# Side-chain replacements in a minibinder against a bacterial mannose-6-phosphate isomerase

A tryptophan on a β-strand marks the binding site on this bacterial mannose-6-phosphate isomerase. It belongs to a largely hydrophobic surface of strands, bordered by loops that carry polar and charged side chains.

Target sequence: MTHPINIDEKFSKFSEHWRPKIVAQLNGQDFKLAKIKGEYPFHAHQGEDEMFFCWKGEFILDFEAGESVPVKAGECIVVPKGIRHRPRADEECHIFLIEPQGVKNNGDAVVDAVYDAPMGEWV

Starting binder, 67 residues: GKVKQKTFDEMAELSDAELYEYTYRVIEEQTRALGKTDEEIDAMATTAAQVMMMVIESERERRRAAQ

Predicted structure:
Amino acid sequence: MTHPINIDEKFSKFSEHWRPKIVAQLNGQDFKLAKIKGEYPFHAHQGEDEMFFCWKGEFILDFEAGESVPVKAGECIVVPKGIRHRPRADEECHIFLIEPQGVKNNGDAVVDAVYDAPMGEWV
Amino acid sequence: GKVKQKTFDEMAELSDAELYEYTYRVIEEQTRALGKTDEEIDAMATTAAQVMMMVIESERERRRAAQ
Repeated sequence: MTHPINIDEKFSKFSEHWRPKIVAQLNGQDFKLAKIKGEYPFHAHQGEDEMFFCWKGEFILDFEAGESVPVKAGECIVVPKGIRHRPRADEECHIFLIEPQGVKNNGDAVVDAVYDAPMGEWV
Repeated sequence: GKVKQKTFDEMAELSDAELYEYTYRVIEEQTRALGKTDEEIDAMATTAAQVMMMVIESERERRRAAQ
């Protein structure tokens, strides 16, 4: 049974910062929502690229090499694997993350297990 | 030249095909600049476009309800 995803409704269901929540999985990737405020530690993902989208507000992506890139609502940025970075936001910012599922060898199989229906048409 | 990124209001005005193509090109440009293979680029850009289709439909419905 398929139900549409309402992004704002999903955001209304949690208040934690820096705790991403999965709302869908497709093509071996997790689609996650997160609320962020303040500064996260510099870190890198050695095995995966990560896509950041800004939903509401704005955040800054600091790179350890010295660059800082502002990301405003509607914008996205890809962070390649192995690149140390730190998201930060002065005020609470709502973002999406798209990144490979945590299953080591087969995101395809996990995608099949987590979706109720194959068709993604929303309301 | 980089693809200029749009606001969600601007994206909500695009047709489905235009929104898919726009999002695909934004990710394609960034991933190609990072030296990803054509296969990697297509996988990432396709996924991002599919996610944006889900996201923008919610925004389109909100705008219709406000009219």

All structures and outcomes described here were model predictions, and none was checked by experiment.

In the starting design, the binder's first and third helices both touched that tryptophan, target Trp55, while its second helix lay against target Met51, Val78 and Pro80. Each candidate was made from the running best and compared with it.

## S58G

Replacing Ser58 with glycine in the binder's third helix improved the modelled interface. Serine had only grazed target Asn6 and Ile7, and glycine was similarly marginal to Pro4 and Ile5. Nearby, however, binder Met54 gained a backbone-to-backbone hydrogen bond with target Ile5, and binder Glu57 settled against target Pro4. Removing the side chain probably let the target's N-terminal segment approach more closely. S58G was carried forward, although it also brought binder Glu59 near the like-charged target Asp8.

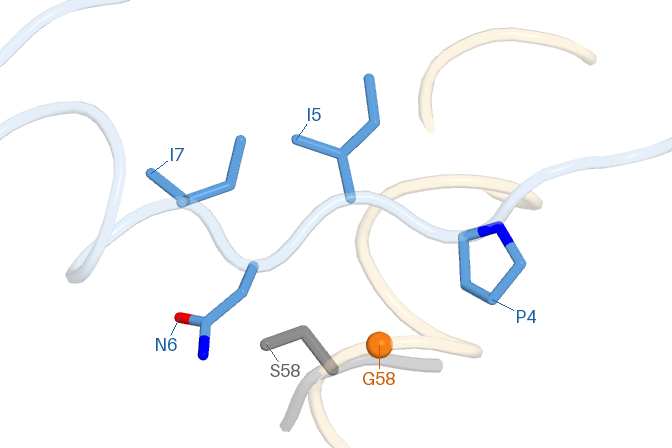
S58G is shown with target Pro4, Ile5, Asn6 and Ile7, with the old side chain in gray, the new in orange and target residues in blue. In every panel, a dashed line is a polar contact in that particular model; the text counts only contacts that most of the models share.

## A43N and E57R

With A43N and E57R, both in the third helix, the candidate was predicted to bind better. Ala43 had made no stable contact, whereas the amide of Asn43 hydrogen-bonded to target Gln29 and the backbone of target Asn27. Arg57 rested on target Pro4, as glutamate had. The new hydrogen bonds offered one explanation, but neither replacement was tested alone. Both entered the running best.

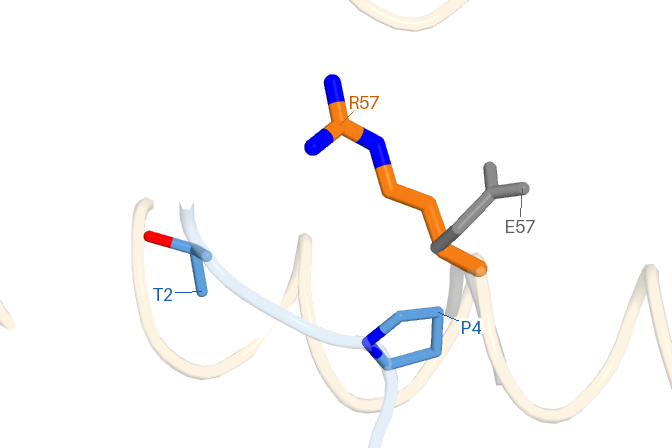
E57R is shown beside target Thr2 and Pro4.

## M44R

The modelled interface deteriorated sharply with M44R in the third helix. Met44 had lain against target Asp49 and Met51, and the arginine variant could not be placed reliably. Despite the nearby aspartate, a bulky charged group may have been hard to accommodate on this partly nonpolar surface. Met44 was retained.

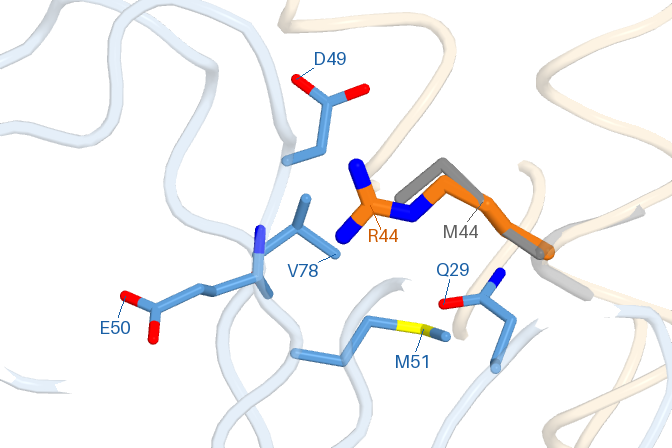
M44R is overlaid on the earlier design's pose, with target Gln29, Asp49, Glu50, Met51 and Val78.

## Q5R and F8W

A candidate combining Q5R in the N-terminal loop with F8W in the first helix was predicted to bind far worse. Gln5 had touched target Glu75 and hydrogen-bonded to the backbone of Cys76, but arginine scarcely engaged either. Trp8 kept the phenylalanine's contacts with target Cys54, Trp55, Ala73 and Gly74, reached Phe96, and bonded to the backbone of Cys54 and Trp55. Elsewhere, binder Asn43 lost its hydrogen bonds. The losses apparently outweighed the larger ring's gains, though neither replacement could be blamed individually. Both were discarded.

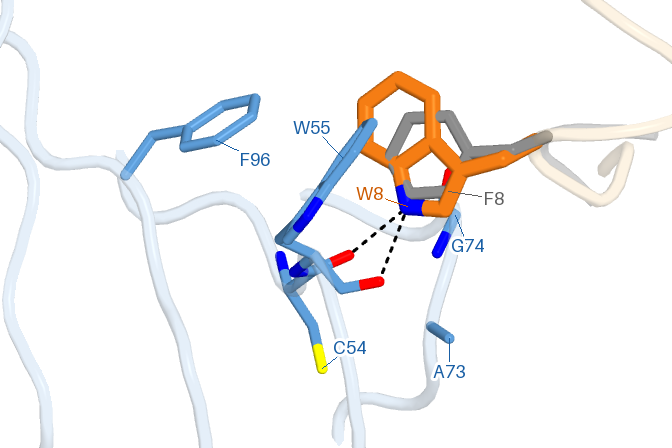
F8W is shown with target Cys54, Trp55, Ala73, Gly74 and Phe96.

## N43E

N43E, in the third helix, left the modelled interface about as good as before. Glutamate merely brushed target Asn27 and Gln29, where asparagine had formed hydrogen bonds. Those bonds therefore seemed dispensable, which cautioned against crediting the earlier paired gain to them. The running best kept Asn43.

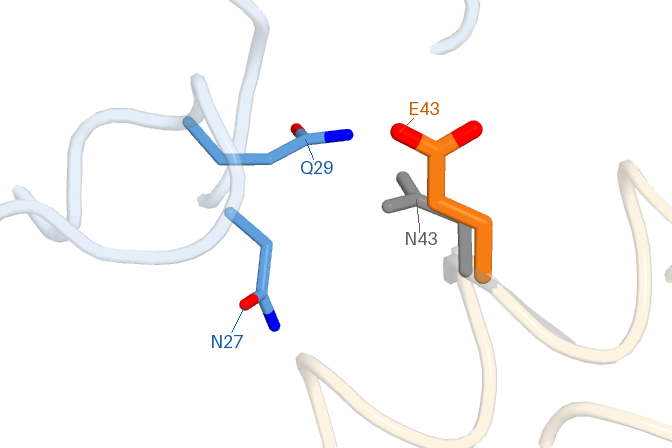
N43E is shown next to target Asn27 and Gln29.

## K6Y

The loop replacement K6Y was predicted to make the design bind worse. Lysine and tyrosine each made only glancing contact with target Gly74, and the distant binder Glu61 lost its contact with target Pro4. The local contacts did not explain the result, and Lys6 stayed.

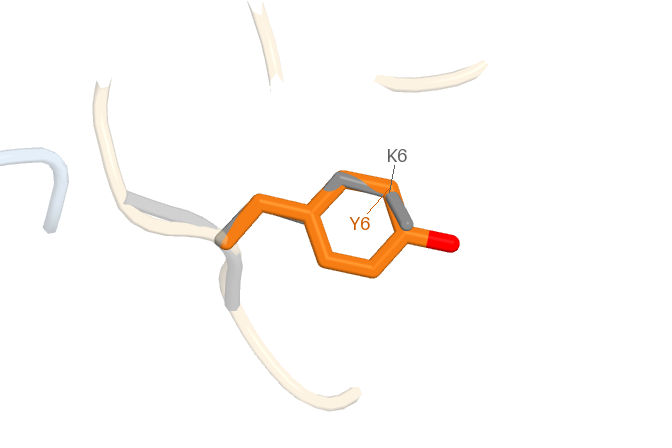
K6Y is shown with no target residue near enough to be drawn.

## Q5N

Shortening the loop residue Gln5 to asparagine caused a large deterioration in the modelled interface. Asn5 still touched target Glu75 but lacked the hydrogen bond to the Cys76 backbone, suggesting that the amide needed glutamine's extra methylene to reach it. Farther away, binder Met54 lost its backbone bond to target Ile5. Gln5 was kept.

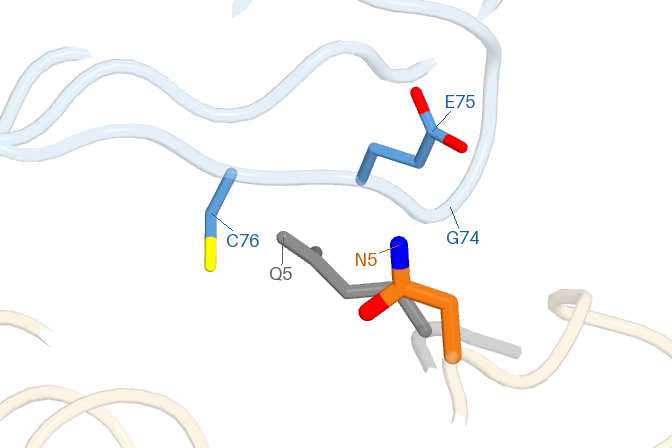
Q5N is shown with target Gly74, Glu75 and Cys76.

## K36F and N43T

Together, K36F in the loop after the second helix and N43T in the third gave much worse predicted binding. Phe36 lay against target Asp49, Val78 and Pro80 but could not reproduce lysine's salt bridge to Asp49. Thr43 made no lasting contact, and the backbone bond between binder Met54 and target Ile5 disappeared. Since N43E had shed the Asn43 hydrogen bonds harmlessly, the lost salt bridge was a plausible cause, though it was not isolated. Neither replacement was adopted.

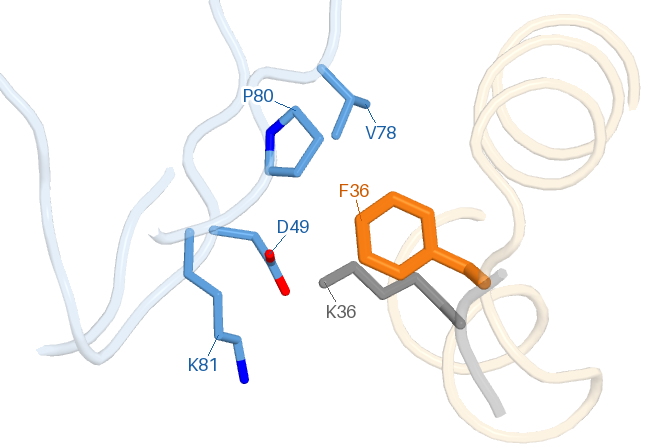
K36F is shown with target Asp49, Val78, Pro80 and Lys81.

## G58W

When tryptophan replaced Gly58 in the third helix, the modelled interface deteriorated greatly. Where glycine had hardly touched the target, Trp58 contacted Pro4, Ile5 and Asn6 and hydrogen-bonded to the Ile5 backbone. However, binder Phe8, Val51 and Met54 lost contact with target Cys54, Leu26 and Thr2, respectively. With glycine outperforming both serine and tryptophan, bulk here appeared to disturb the wider fit. Gly58 remained.

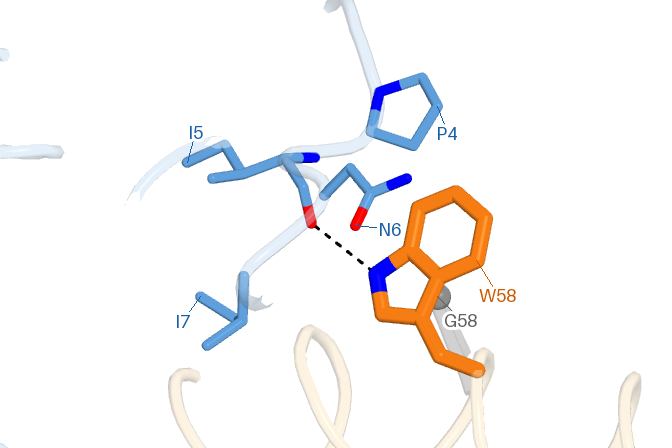
G58W is shown against target Pro4, Ile5, Asn6 and Ile7.

## Q30V and R57E

The candidate carrying Q30V in the second helix and the reversion R57E in the third was predicted to bind far worse. Valine preserved contact with target Val78 but could not form glutamine's hydrogen bonds to the backbone of Cys76 and Val78. Binder residue 57 touched target Pro4 in either form. The missing bonds probably mattered, although the reversion may also have contributed. The running best was unchanged.

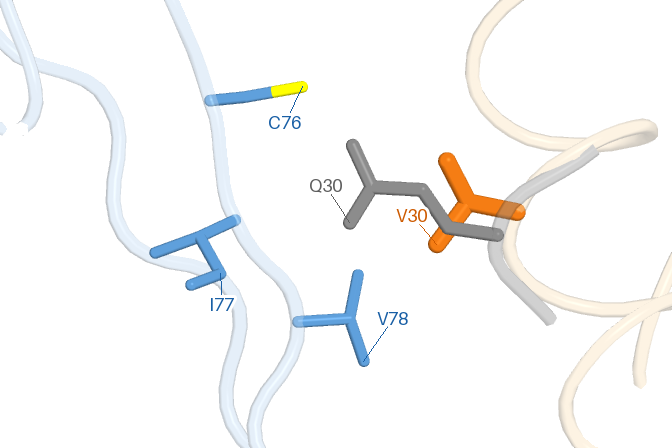
Q30V is shown alongside target Cys76, Ile77 and Val78.

## F8S

A steep deterioration of the modelled interface followed F8S in the first helix. Phenylalanine had spanned target Cys54, Trp55, Ala73 and Gly74, whereas serine touched only Trp55. The small polar side chain presumably left much of this patch uncovered, and it was not kept.

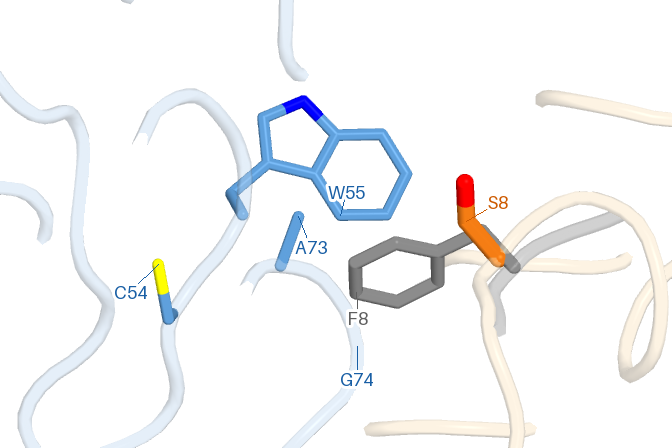
F8S is shown with target Cys54, Trp55, Ala73 and Gly74.

## F8L

With leucine at the same position, the design was predicted to bind worse. Leu8 retained target Trp55 and Gly74 and added Phe53, but gave up Cys54 and Ala73. The penalty was smaller than for serine, suggesting that hydrophobic bulk did part of the work while a flat aromatic ring fitted better. Phe8 was retained.

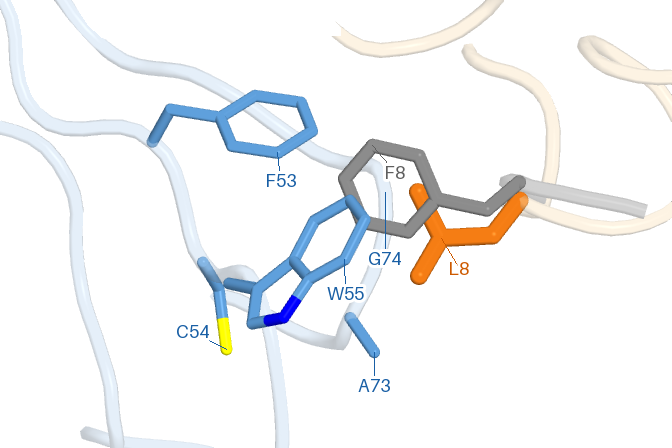
F8L is shown with target Phe53, Cys54, Trp55, Ala73 and Gly74.

## R62V

The modelled interface improved with R62V, late in the third helix. Both arginine and valine only skimmed target Asn6, but binder Met54 gained a contact with target Leu26. Removing a long charged side chain may have let the helix seat better, although the contacts at position 62 gave no direct explanation. Val62 joined the running best.

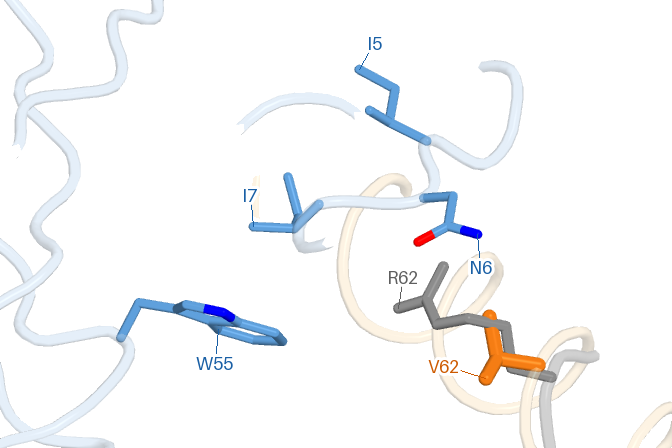
R62V is shown near target Ile5, Asn6, Ile7 and Trp55.

## M53L

The third-helix candidate M53L was predicted to bind about equally well. Methionine's faint contact with target Thr2 vanished with leucine, while binder Ala48 came against target Met51. Position 53 appeared peripheral, and the replacement was not carried forward.

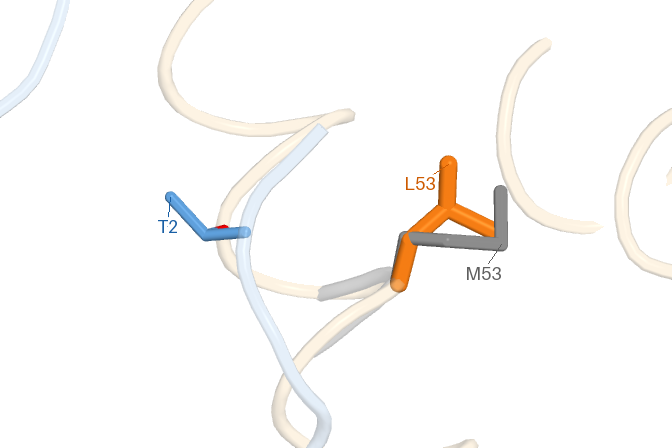
M53L is shown with target Thr2.

## E61M

Exchanging Glu61 for methionine in the third helix made no appreciable difference to the modelled interface. Both side chains rested on target Pro4, so this contact seemed not to require a charge. Glu61 stayed.

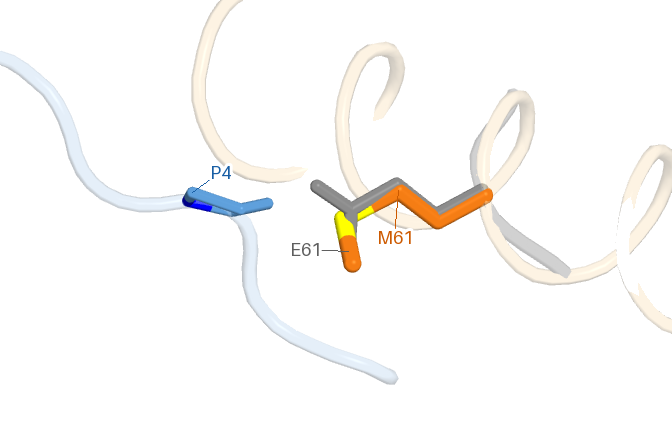
E61M is shown beside target Pro4.

## Q30W

Predicted binding became far worse with Q30W in the second helix. Gln30 had hydrogen-bonded to the backbone of target Cys76 and Val78, and no dependable arrangement emerged for the variant. A bulky indole probably could not mimic an amide that both donates and accepts hydrogen bonds along a strand. Glutamine was kept.

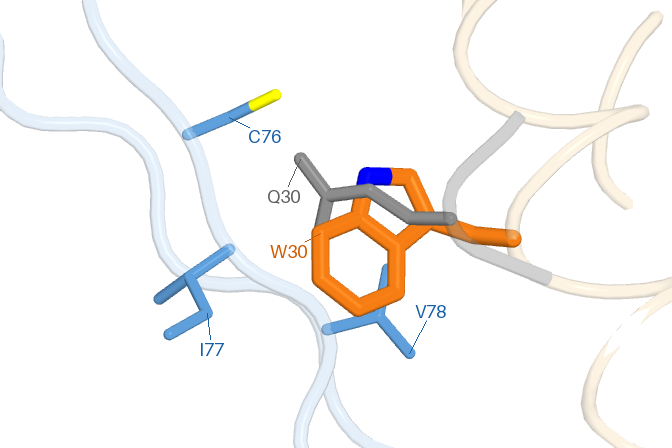
Q30W is shown with target Cys76, Ile77 and Val78.

## A48R and M54R

Introducing A48R and M54R into the third helix made the modelled interface deteriorate severely. Ala48 had sat just within reach of target Met51, Phe53 and Ile98. Met54 had contacted target Thr2, His3, Ile5, Ala24 and Leu26. The variant's position was uncertain, but either arginine would plausibly have forced charge and bulk into largely nonpolar surroundings. Both were dropped.

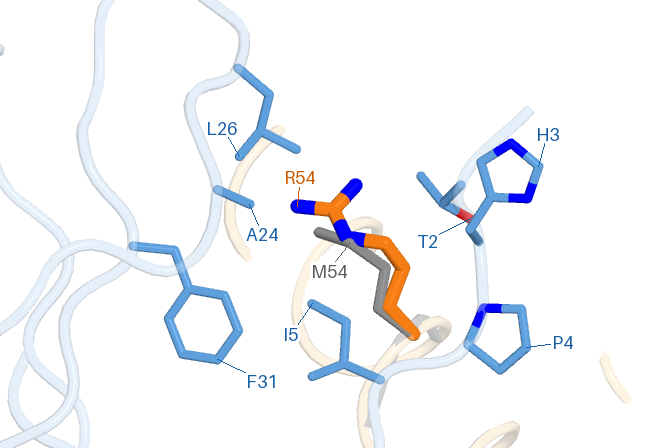
M54R is overlaid on the earlier design's pose, with target Thr2, His3, Pro4, Ile5, Ala24, Leu26 and Phe31.

## N43H and T47Q

The third-helix pair N43H and T47Q yielded a candidate predicted to bind much worse. Asn43 and Thr47 had both hydrogen-bonded to target Asn27 and Gln29, with Thr47 also lying against Leu26. No trustworthy pose was obtained for the variant. Because position 43 had tolerated glutamate, crowding by the longer Gln47 was a reasonable but unproven explanation. Neither replacement was retained.

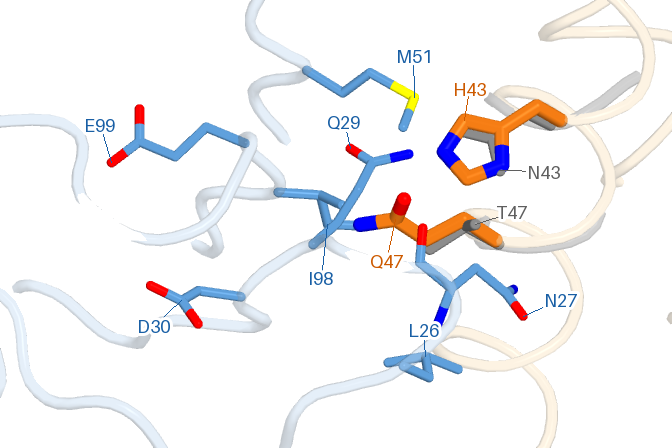
T47Q and N43H are overlaid on the earlier design's pose, with target Leu26, Asn27, Gln29, Asp30, Met51, Ile98 and Glu99.

## The resulting design and the target's preferences

The best design overall carried A43N, E57R, S58G and R62V. It was predicted to bind far better than the starting design, and its interface was modelled with confidence.

Final sequence: GKVKQKTFDEMAELSDAELYEYTYRVIEEQTRALGKTDEEIDNMATTAAQVMMMVIRGEREVRRAAQ

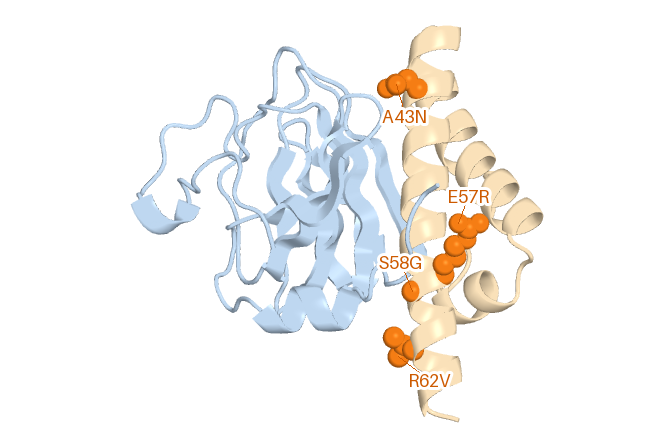
The whole final complex is shown with the target in pale blue, the binder in pale orange and side chains that differ from the start as orange spheres.

The predictions favored a hydrophobic core on the target's strands. Binder Phe8 suited the patch around target Trp55 better than leucine or serine did. Binder Met44 covered target Met51, and binder Met54 linked the target's N-terminal segment with Ala24 and Leu26. The binder's Ile27, Leu34, Val51, Met52 and Val55 added nonpolar contacts but were never varied.

Around this core, the predictions favored polar side chains of suitable reach, most clearly binder Gln5 and Gln30 against the target backbone at Cys76 and Val78. Binder Lys36 opposite target Asp49, and binder Thr47 beside target Asn27 and Gln29, had support only from paired replacements. Near the target's N-terminal segment, glycine was preferred at binder position 58 and valine over arginine at 62, while positions 43, 53 and 61 each tolerated a change.

The predictions argued against bulk at binder position 58, arginine in the nonpolar core and loss of the glutamines' hydrogen bonds. Extra contacts from a larger side chain brought no predicted benefit when established contacts were lost along with them.